# Shaping a minibinder against an EthD domain

The starting design was a 75-residue minibinder that laid two helices across the helices, strands and loops of its target, an EthD domain-containing protein from Chloroflexota. Every structure and binding verdict here came from calculation rather than experiment.

Target sequence: MIKLVALFTHPPDREAFERHYTGTHMPLVRKMPDLKRVEVARVTGAPRGESPYYLVCEMYWENAEAMNASLASAEGRAVGRDARDFASDLLTMHIAEVENAGSAA

Starting binder: GEELSEEDERIVDMIIDMLAPYFLRKMAEGMDPNSEEFKELFKEFFRIFSDFFGIDVDPDEAFRRLLAKLEELQQ

Co-folded model of the target and the binder:
């Protein structure tokens, strides 16, 4: 399983960001084909001061081939262009492979 | 030069920075960075992400930037 991690730093206008993210961006994300899972978390703490990050979105696919096909779809392109339009200066992205790291528990 | 906005340049840099660790791993696994296989694999990933954001950048230029980044990271 593979995931794409979208990290957003703190927006200068939190209410405008939230209005767009919940009203426009997430509805587009939910249309992406072959997603196995989507997790959205708003960062609530850090060991010292405020975290540099405000929101984390993790999107999961079966494998890299499925992720790439999803991103290349019309639905995927709509997500990417929306992200560029409202949050390009806040966003970084990371690709990660999901491992069964010893079933920590 | 080019008429890329600062926004578009930032996004291209982000794509390169995201992909560079993946391609470093491919090299460590034995893939030759001078091979057509390596170049075409990168261009495939780059086109997917550049199209995702709606950015029109020459994939050959992006590949040159990747190679420069990889050389920098291997120091």
């Amino acid at each position: 399983m593979i995931k794409l991690v979208a990290l957003f730093t703190h927006p200068p206008d939190r209410e405008a960001f939230e209005r767009h993210y919940t009203g426009t961006h997430m509805p587009l994300v939910r249309k992406m084909p072959d997603l196995k899972r989507v997790e959205v978390a708003r960062v609530t703490g850090a060991p010292r001061g405020e975290s540099p990050y405000y929101l984390v979105c993790e999107m999961y696919w079966e494998n890299a081939e499925a992720m790439n096909a999803s991103l290349a779809s019309a639905e995927g392109r709509a997500v990417g262009r929306d992200a560029r339009d409202f949050a390009s200066d806040l966003l970084t992205m990371h690709i990660a492979e999901v491992e069964n790291a010893g079933s920590a528990a | 030069g080019e008429e890329l906005s600062e926004e578009d340049e930032r996004i291209v840099d982000m794509i390169i920075d995201m992909l560079a660790p993946y391609f470093l791993r491919k090299m460590a696994e034995g893939m030759d960075p001078n091979s057509e296989e390596f170049k075409e694999l990168f261009k495939e990933f780059f086109r997917i992400f550049s199209d995702f954001f709606g950015i029109d950048v020459d994939p050959d230029e992006a590949f040159r930037r990747l190679l420069a980044k990889l050389e920098e990271l291997q120091q």

The binder's first helix ran from target Arg84 past the Ser88 loop to the strand spanning Leu91 to Ile95. Its second helix set Phe49, Phe52 and Phe53 against a largely nonpolar surface around target Leu71, Gly80 and Met93. Below, changed residues belong to the binder and their contact partners to the target.

## The phenylalanines and their neighbours

The first design was p.Met18Phe/p.Phe52Leu. Met18 had rested on Met93, His94 and Ile95, while Phe52 had covered Leu71, Gly76, Val79, Gly80 and Met93, with a backbone hydrogen bond to Arg81. Predicted binding was much weaker. No reliable placement emerged, so neither change could be singled out, and both were dropped.

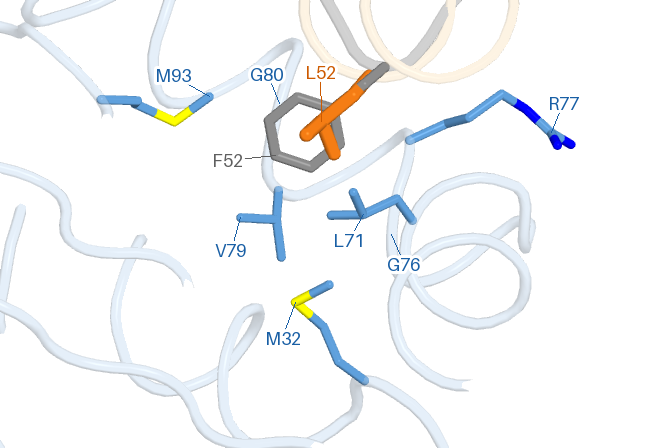
Binder p.Phe52Leu is overlaid on the earlier pose near Leu71, Gly76 and Val79, with the old side chain gray, the new one orange and target residues blue. These views use one predicted model apiece and draw its polar contacts as dashes; only those that persist from model to model count as bonds in the text.

Next came p.Phe53Lys. The phenylalanine had lain against Gly80, Leu91 and Met93, its backbone hydrogen-bonded to Arg84. The modelled interaction got far weaker, with no dependable pose. A charged side chain probably suited this nonpolar patch poorly.

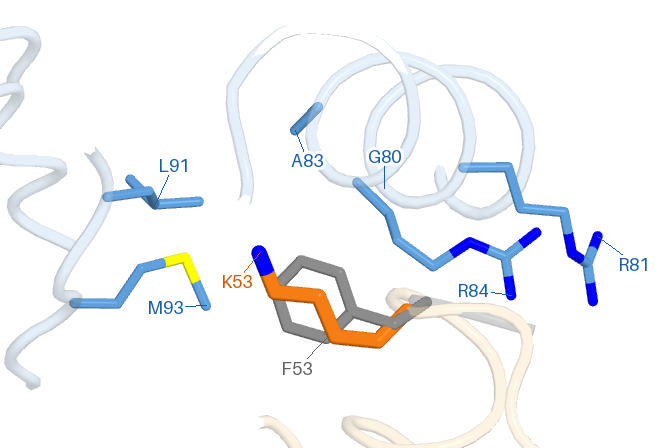
Binder p.Phe53Lys is overlaid on the earlier pose beside target Gly80, Arg84, Leu91 and Met93.

The opposite charge, p.Phe53Glu, replaced the same ring and was predicted to impair binding severely. The binder shifted, and Glu53 kept only the backbone bond to Arg84. With both charges faring badly, loss of the ring's nonpolar contact was the likely common cause, and Phe53 stayed.

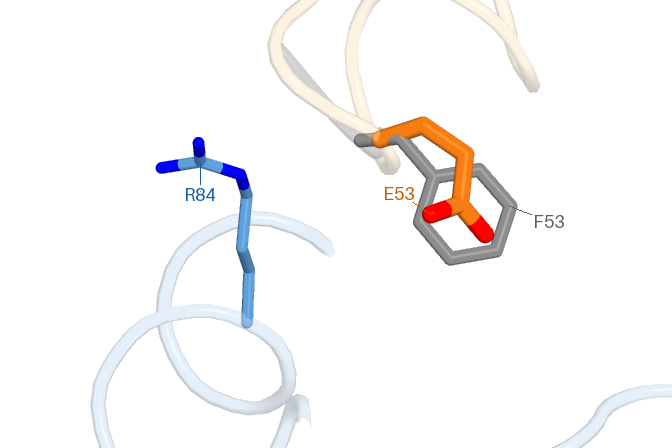
Binder p.Phe53Glu is shown near target Arg84, with the old binder laid onto the new pose.

In p.Glu7Trp/p.Phe53Tyr/p.Gly54Val, that ring changed along with Glu7, which had hydrogen-bonded to Ser88, and Gly54, whose backbone had bonded to Arg84. Predicted binding was far weaker, and the model could not place the binder with confidence. A buried hydroxyl or a branched residue in the loop might have interfered, but neither was tested alone.

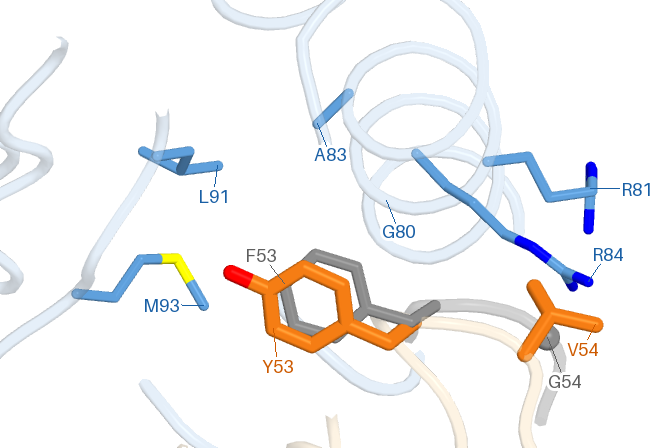
Binder p.Phe53Tyr/p.Gly54Val is shown with target Gly80, Arg84, Leu91 and Met93.

## The strand and the flanking helices

The design p.Glu7Leu/p.Met14Lys altered the Ser88 partner and a methionine that had leaned on Leu91 and Thr92. The pair was predicted to weaken binding. Leu7 only grazed Arg84 and Ser88, while Lys14 hydrogen-bonded to the Leu91 backbone, perhaps a poor exchange for methionine's packing.

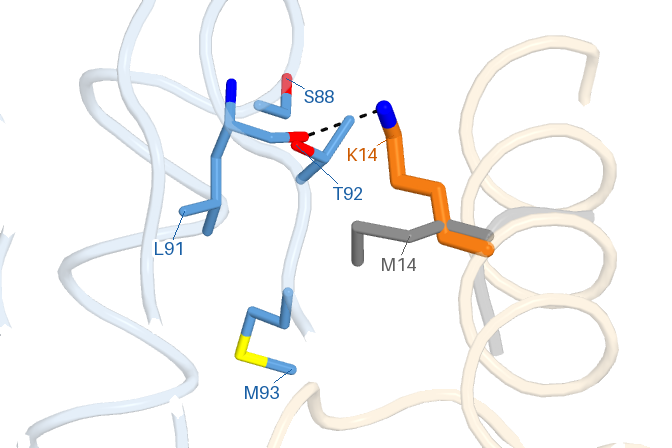
Binder p.Met14Lys is shown beside target Ser88, Leu91, Thr92 and Met93.

With p.Glu7Tyr/p.Asp51Leu/p.Phe52Thr, Glu7 and the broad Phe52 contact changed together with Asp51, which had formed salt bridges to Arg77 and Arg81. The modelled interaction got weaker. Tyr7 and Leu51 made only glancing contacts, and Thr52 hydrogen-bonded to the Leu71 backbone. Glycines leave a helix surface open for a ring to lie on, and threonine probably covered too little of it.

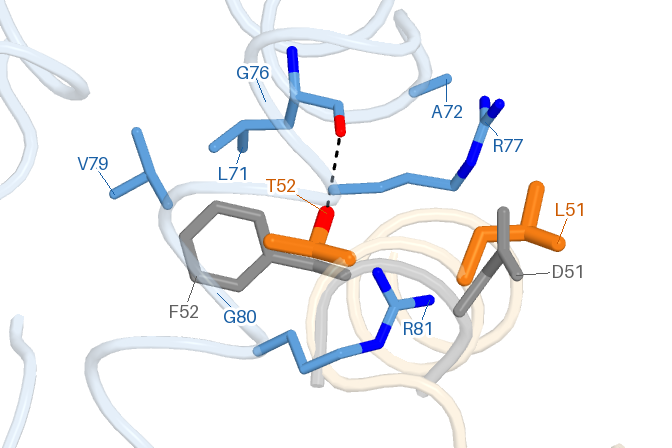
Binder p.Asp51Leu/p.Phe52Thr is shown along target Leu71, Gly76, Arg77 and Arg81.

Then came p.Arg10Phe/p.Ile48Phe/p.Phe49Leu. Arg10 had hydrogen-bonded to Ser88 and touched Asp89, Ile48 had met Asn68 and Leu71, and Phe49 had reached target Leu4, Leu71, Met93 and Ile95. Predicted binding was much weaker, and no trustworthy pose remained to show why.

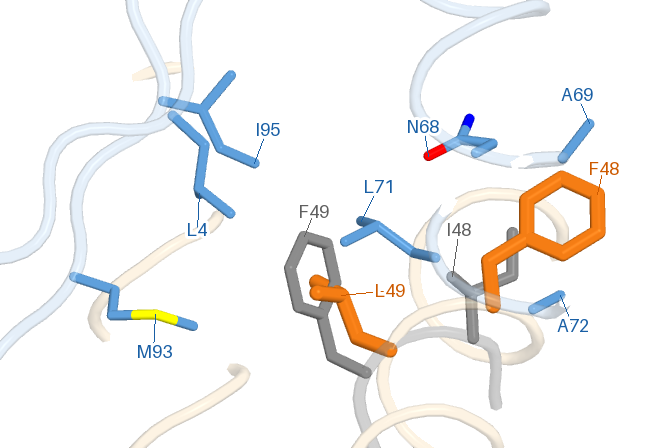
Binder p.Ile48Phe/p.Phe49Leu is shown with target Leu4, Asn68, Leu71, Met93 and Ile95.

Both methionines lying along Leu91 to Ile95 were replaced in p.Met14Tyr/p.Met18Lys. This was predicted to impair binding greatly, again leaving the placement uncertain. A rigid ring and a charge may have fitted the strand less well than flexible, nonpolar chains. The starting design remained the best design so far.

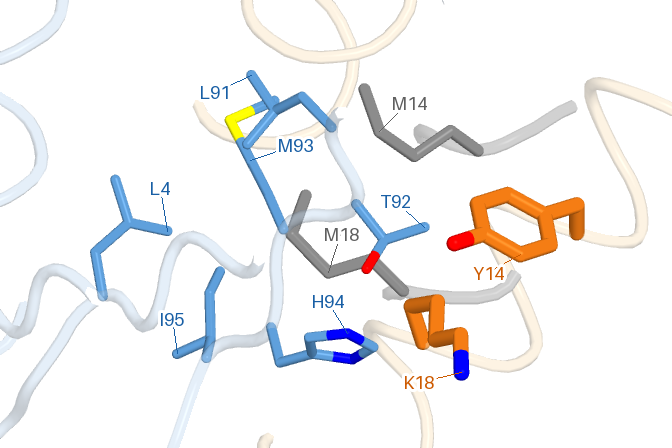
Binder p.Met14Tyr/p.Met18Lys is shown against the target strand from Leu91 to Ile95.

## Around Ser88 and Met93

The design p.Glu7Lys/p.Phe38Met changed the glutamate bonded to Ser88 and a phenylalanine with no lasting target contact. Predicted binding was stronger, and both changes were carried forward. Lys7 lay along Arg84 and Ser88 and hydrogen-bonded to the Asp85 backbone, while binder Ile55 gained contact with Arg84. A positive charge plausibly suited the neighbourhood of Asp85, though Met38 could have contributed from outside the interface.

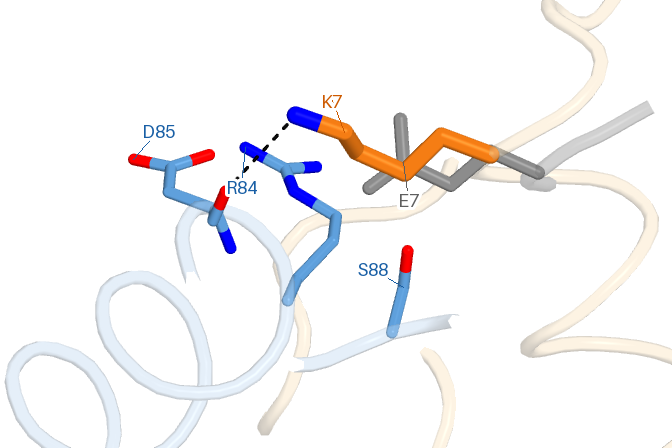
Binder p.Glu7Lys is shown beside target Arg84, Asp85 and Ser88.

On that background, p.Phe49Leu alone removed the ring facing target Leu4, Leu71, Met93 and Ile95. Predicted binding was about the same, so Phe49 stayed. Leu49 merely brushed Leu71, and the contacts did not explain this tolerance. The result suggested that leucine alone had not caused the large loss in the earlier triple change.

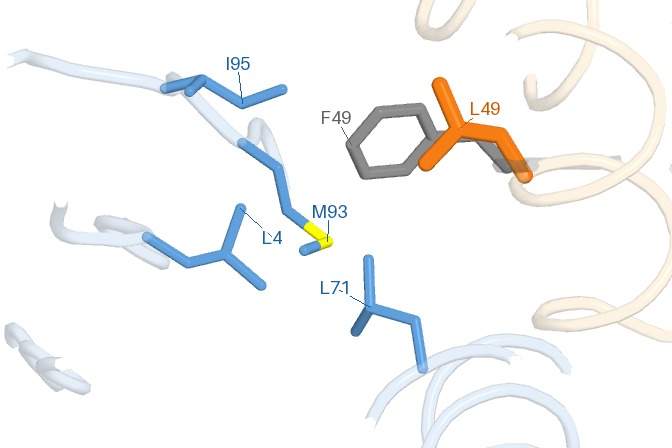
Binder p.Phe49Leu is shown facing target Leu4, Leu71, Met93 and Ile95.

The single change p.Met14Lys replaced a side chain that now rested on Thr92 and Met93. It was predicted to weaken binding and was discarded. Lys14 hydrogen-bonded to the backbones of Ser88 and Leu91, but these bonds apparently did not repay the lost packing and the cost of stripping water from a charge.

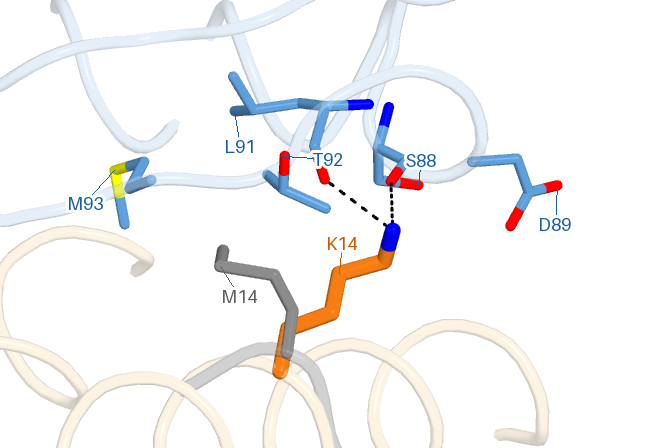
Binder p.Met14Lys is shown with target Ser88, Leu91, Thr92 and Met93.

In p.Ile11Met, the old residue had touched Arg84 and Ser88. The modelled interaction was essentially unchanged, and Ile11 was retained. Met11 kept only the Ser88 contact, suggesting some latitude among nonpolar side chains here.

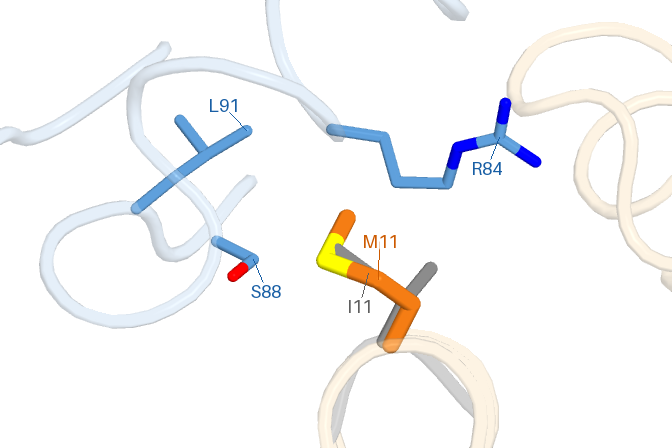
Binder p.Ile11Met is shown near target Arg84, Ser88 and Leu91.

## From Asn68 to Arg84

The change p.Phe45Leu replaced a residue with no persistent target contact. It was predicted to strengthen binding and joined the best design so far. Leu45 touched Asn68 only lightly, too little to explain the gain; the binder's own helices may have settled together better.

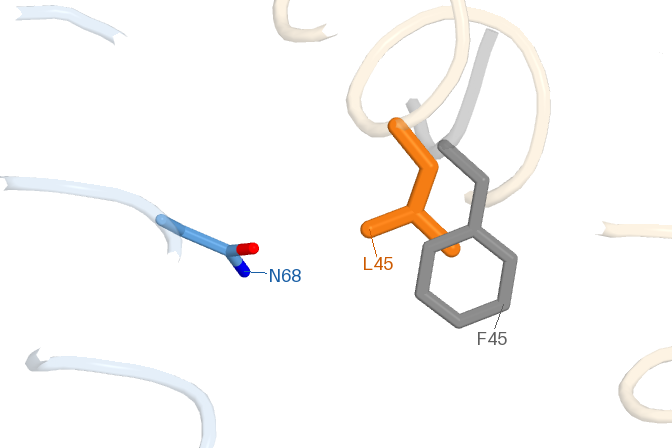
Binder p.Phe45Leu is shown near target Asn68.

Next was p.Asp8Glu/p.Ile48Gln/p.Phe52Ala. Asp8 had formed a salt bridge with Arg84, Ile48 had met Asn68 and Leu71, and Phe52 had covered Leu71, Gly76, Val79 and Gly80. Predicted binding was weaker, and the set was dropped. Glu8 made no lasting contact, Gln48 kept only Asn68, and Ala52 skimmed the helix. Lost nonpolar coverage was a likely cause, though no change was isolated.

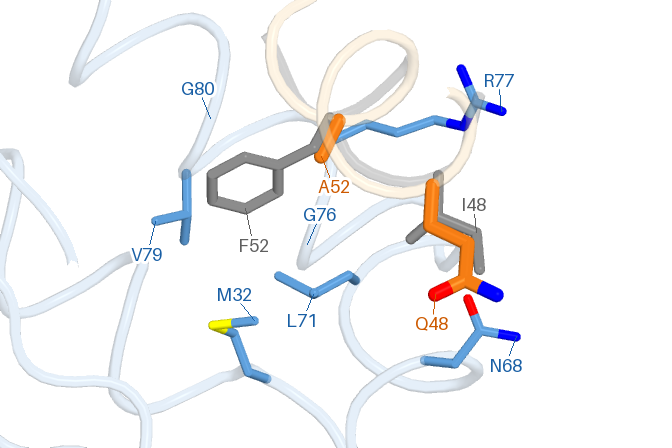
Binder p.Ile48Gln/p.Phe52Ala is shown with target Asn68, Leu71, Gly76, Val79 and Gly80.

The design p.Asp8Val/p.Phe49Trp/p.Asp51Ile altered the same salt bridge, a ring then touching Leu71, Met93 and Ile95, and an aspartate by then only grazing Arg77. The modelled interaction got stronger, and all three were kept. Trp49 reached target Leu4 as well as the ring's previous partners, Ile51 rested on Ala72 and Arg77, and Val8 brushed Arg84. Broader nonpolar contact probably helped.

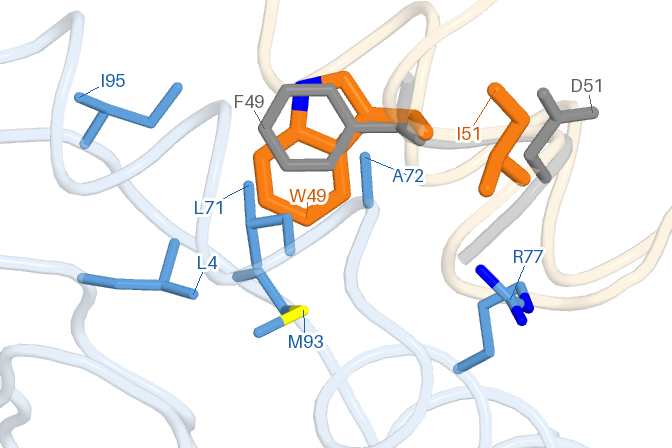
Binder p.Phe49Trp/p.Asp51Ile is shown with target Leu4, Leu71, Ala72, Arg77, Met93 and Ile95.

In p.Val8Asp/p.Met18Ala/p.Ile51Asp, aspartates replaced the valine near Arg84 and the isoleucine on Ala72 and Arg77, while alanine replaced the methionine on Met93 and Ile95. Predicted binding hardly moved, and the changes were not adopted. Asp8 regained its salt bridge, while Ala18 and Asp51 made only faint contacts. This hinted that Trp49 had supplied the preceding gain, although opposing effects could have cancelled.

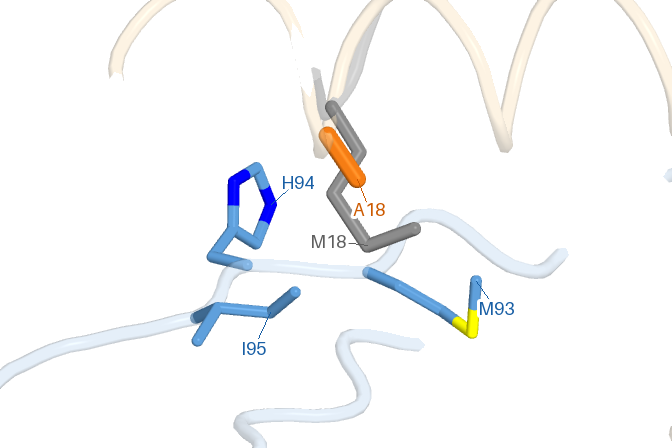
Binder p.Met18Ala is shown beside target Met93, His94 and Ile95.

## The interface as a whole

The best design overall carried p.Glu7Lys/p.Asp8Val/p.Phe38Met/p.Phe45Leu/p.Phe49Trp/p.Asp51Ile. Its predicted binding was far stronger than that of the starting design, and its interface was modelled with confidence.

Final binder: GEELSEKVERIVDMIIDMLAPYFLRKMAEGMDPNSEEMKELFKELFRIWSIFFGIDVDPDEAFRRLLAKLEELQQ

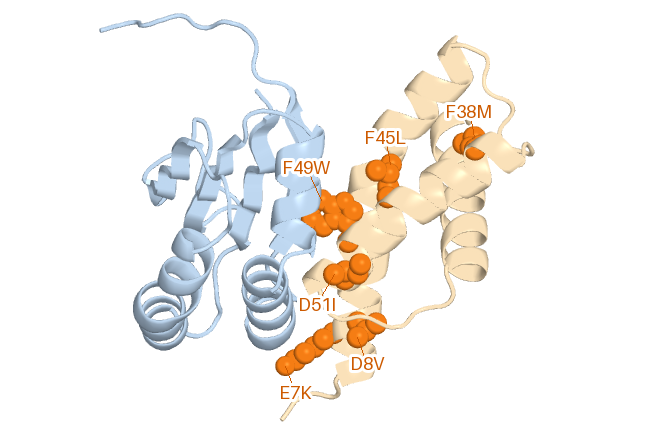
The final complex shows the target in pale blue and the binder in pale orange, with side chains that differ from the start as orange spheres.

The predictions favored a nonpolar centre on the binder: Phe53 against target Gly80, Leu91 and Met93, Phe52 across the glycine-bearing helix, and Met14 on the strand. Tryptophan at binder position 49 gave broad coverage, although leucine was tolerated. At the edge, they favored Lys7 near target Asp85, with Arg10 still bonded to Ser88 and the Gly54 backbone to Arg84. Away from the main contacts, Leu45 was preferred to phenylalanine.

Binder positions 8, 11 and 51 appeared more forgiving, as did shortening Met18. The predictions argued most clearly against a charge at position 53 or lysine at position 14, and less directly against shrinking Phe52. New hydrogen bonds did not appear to compensate for lost nonpolar contact at the centre.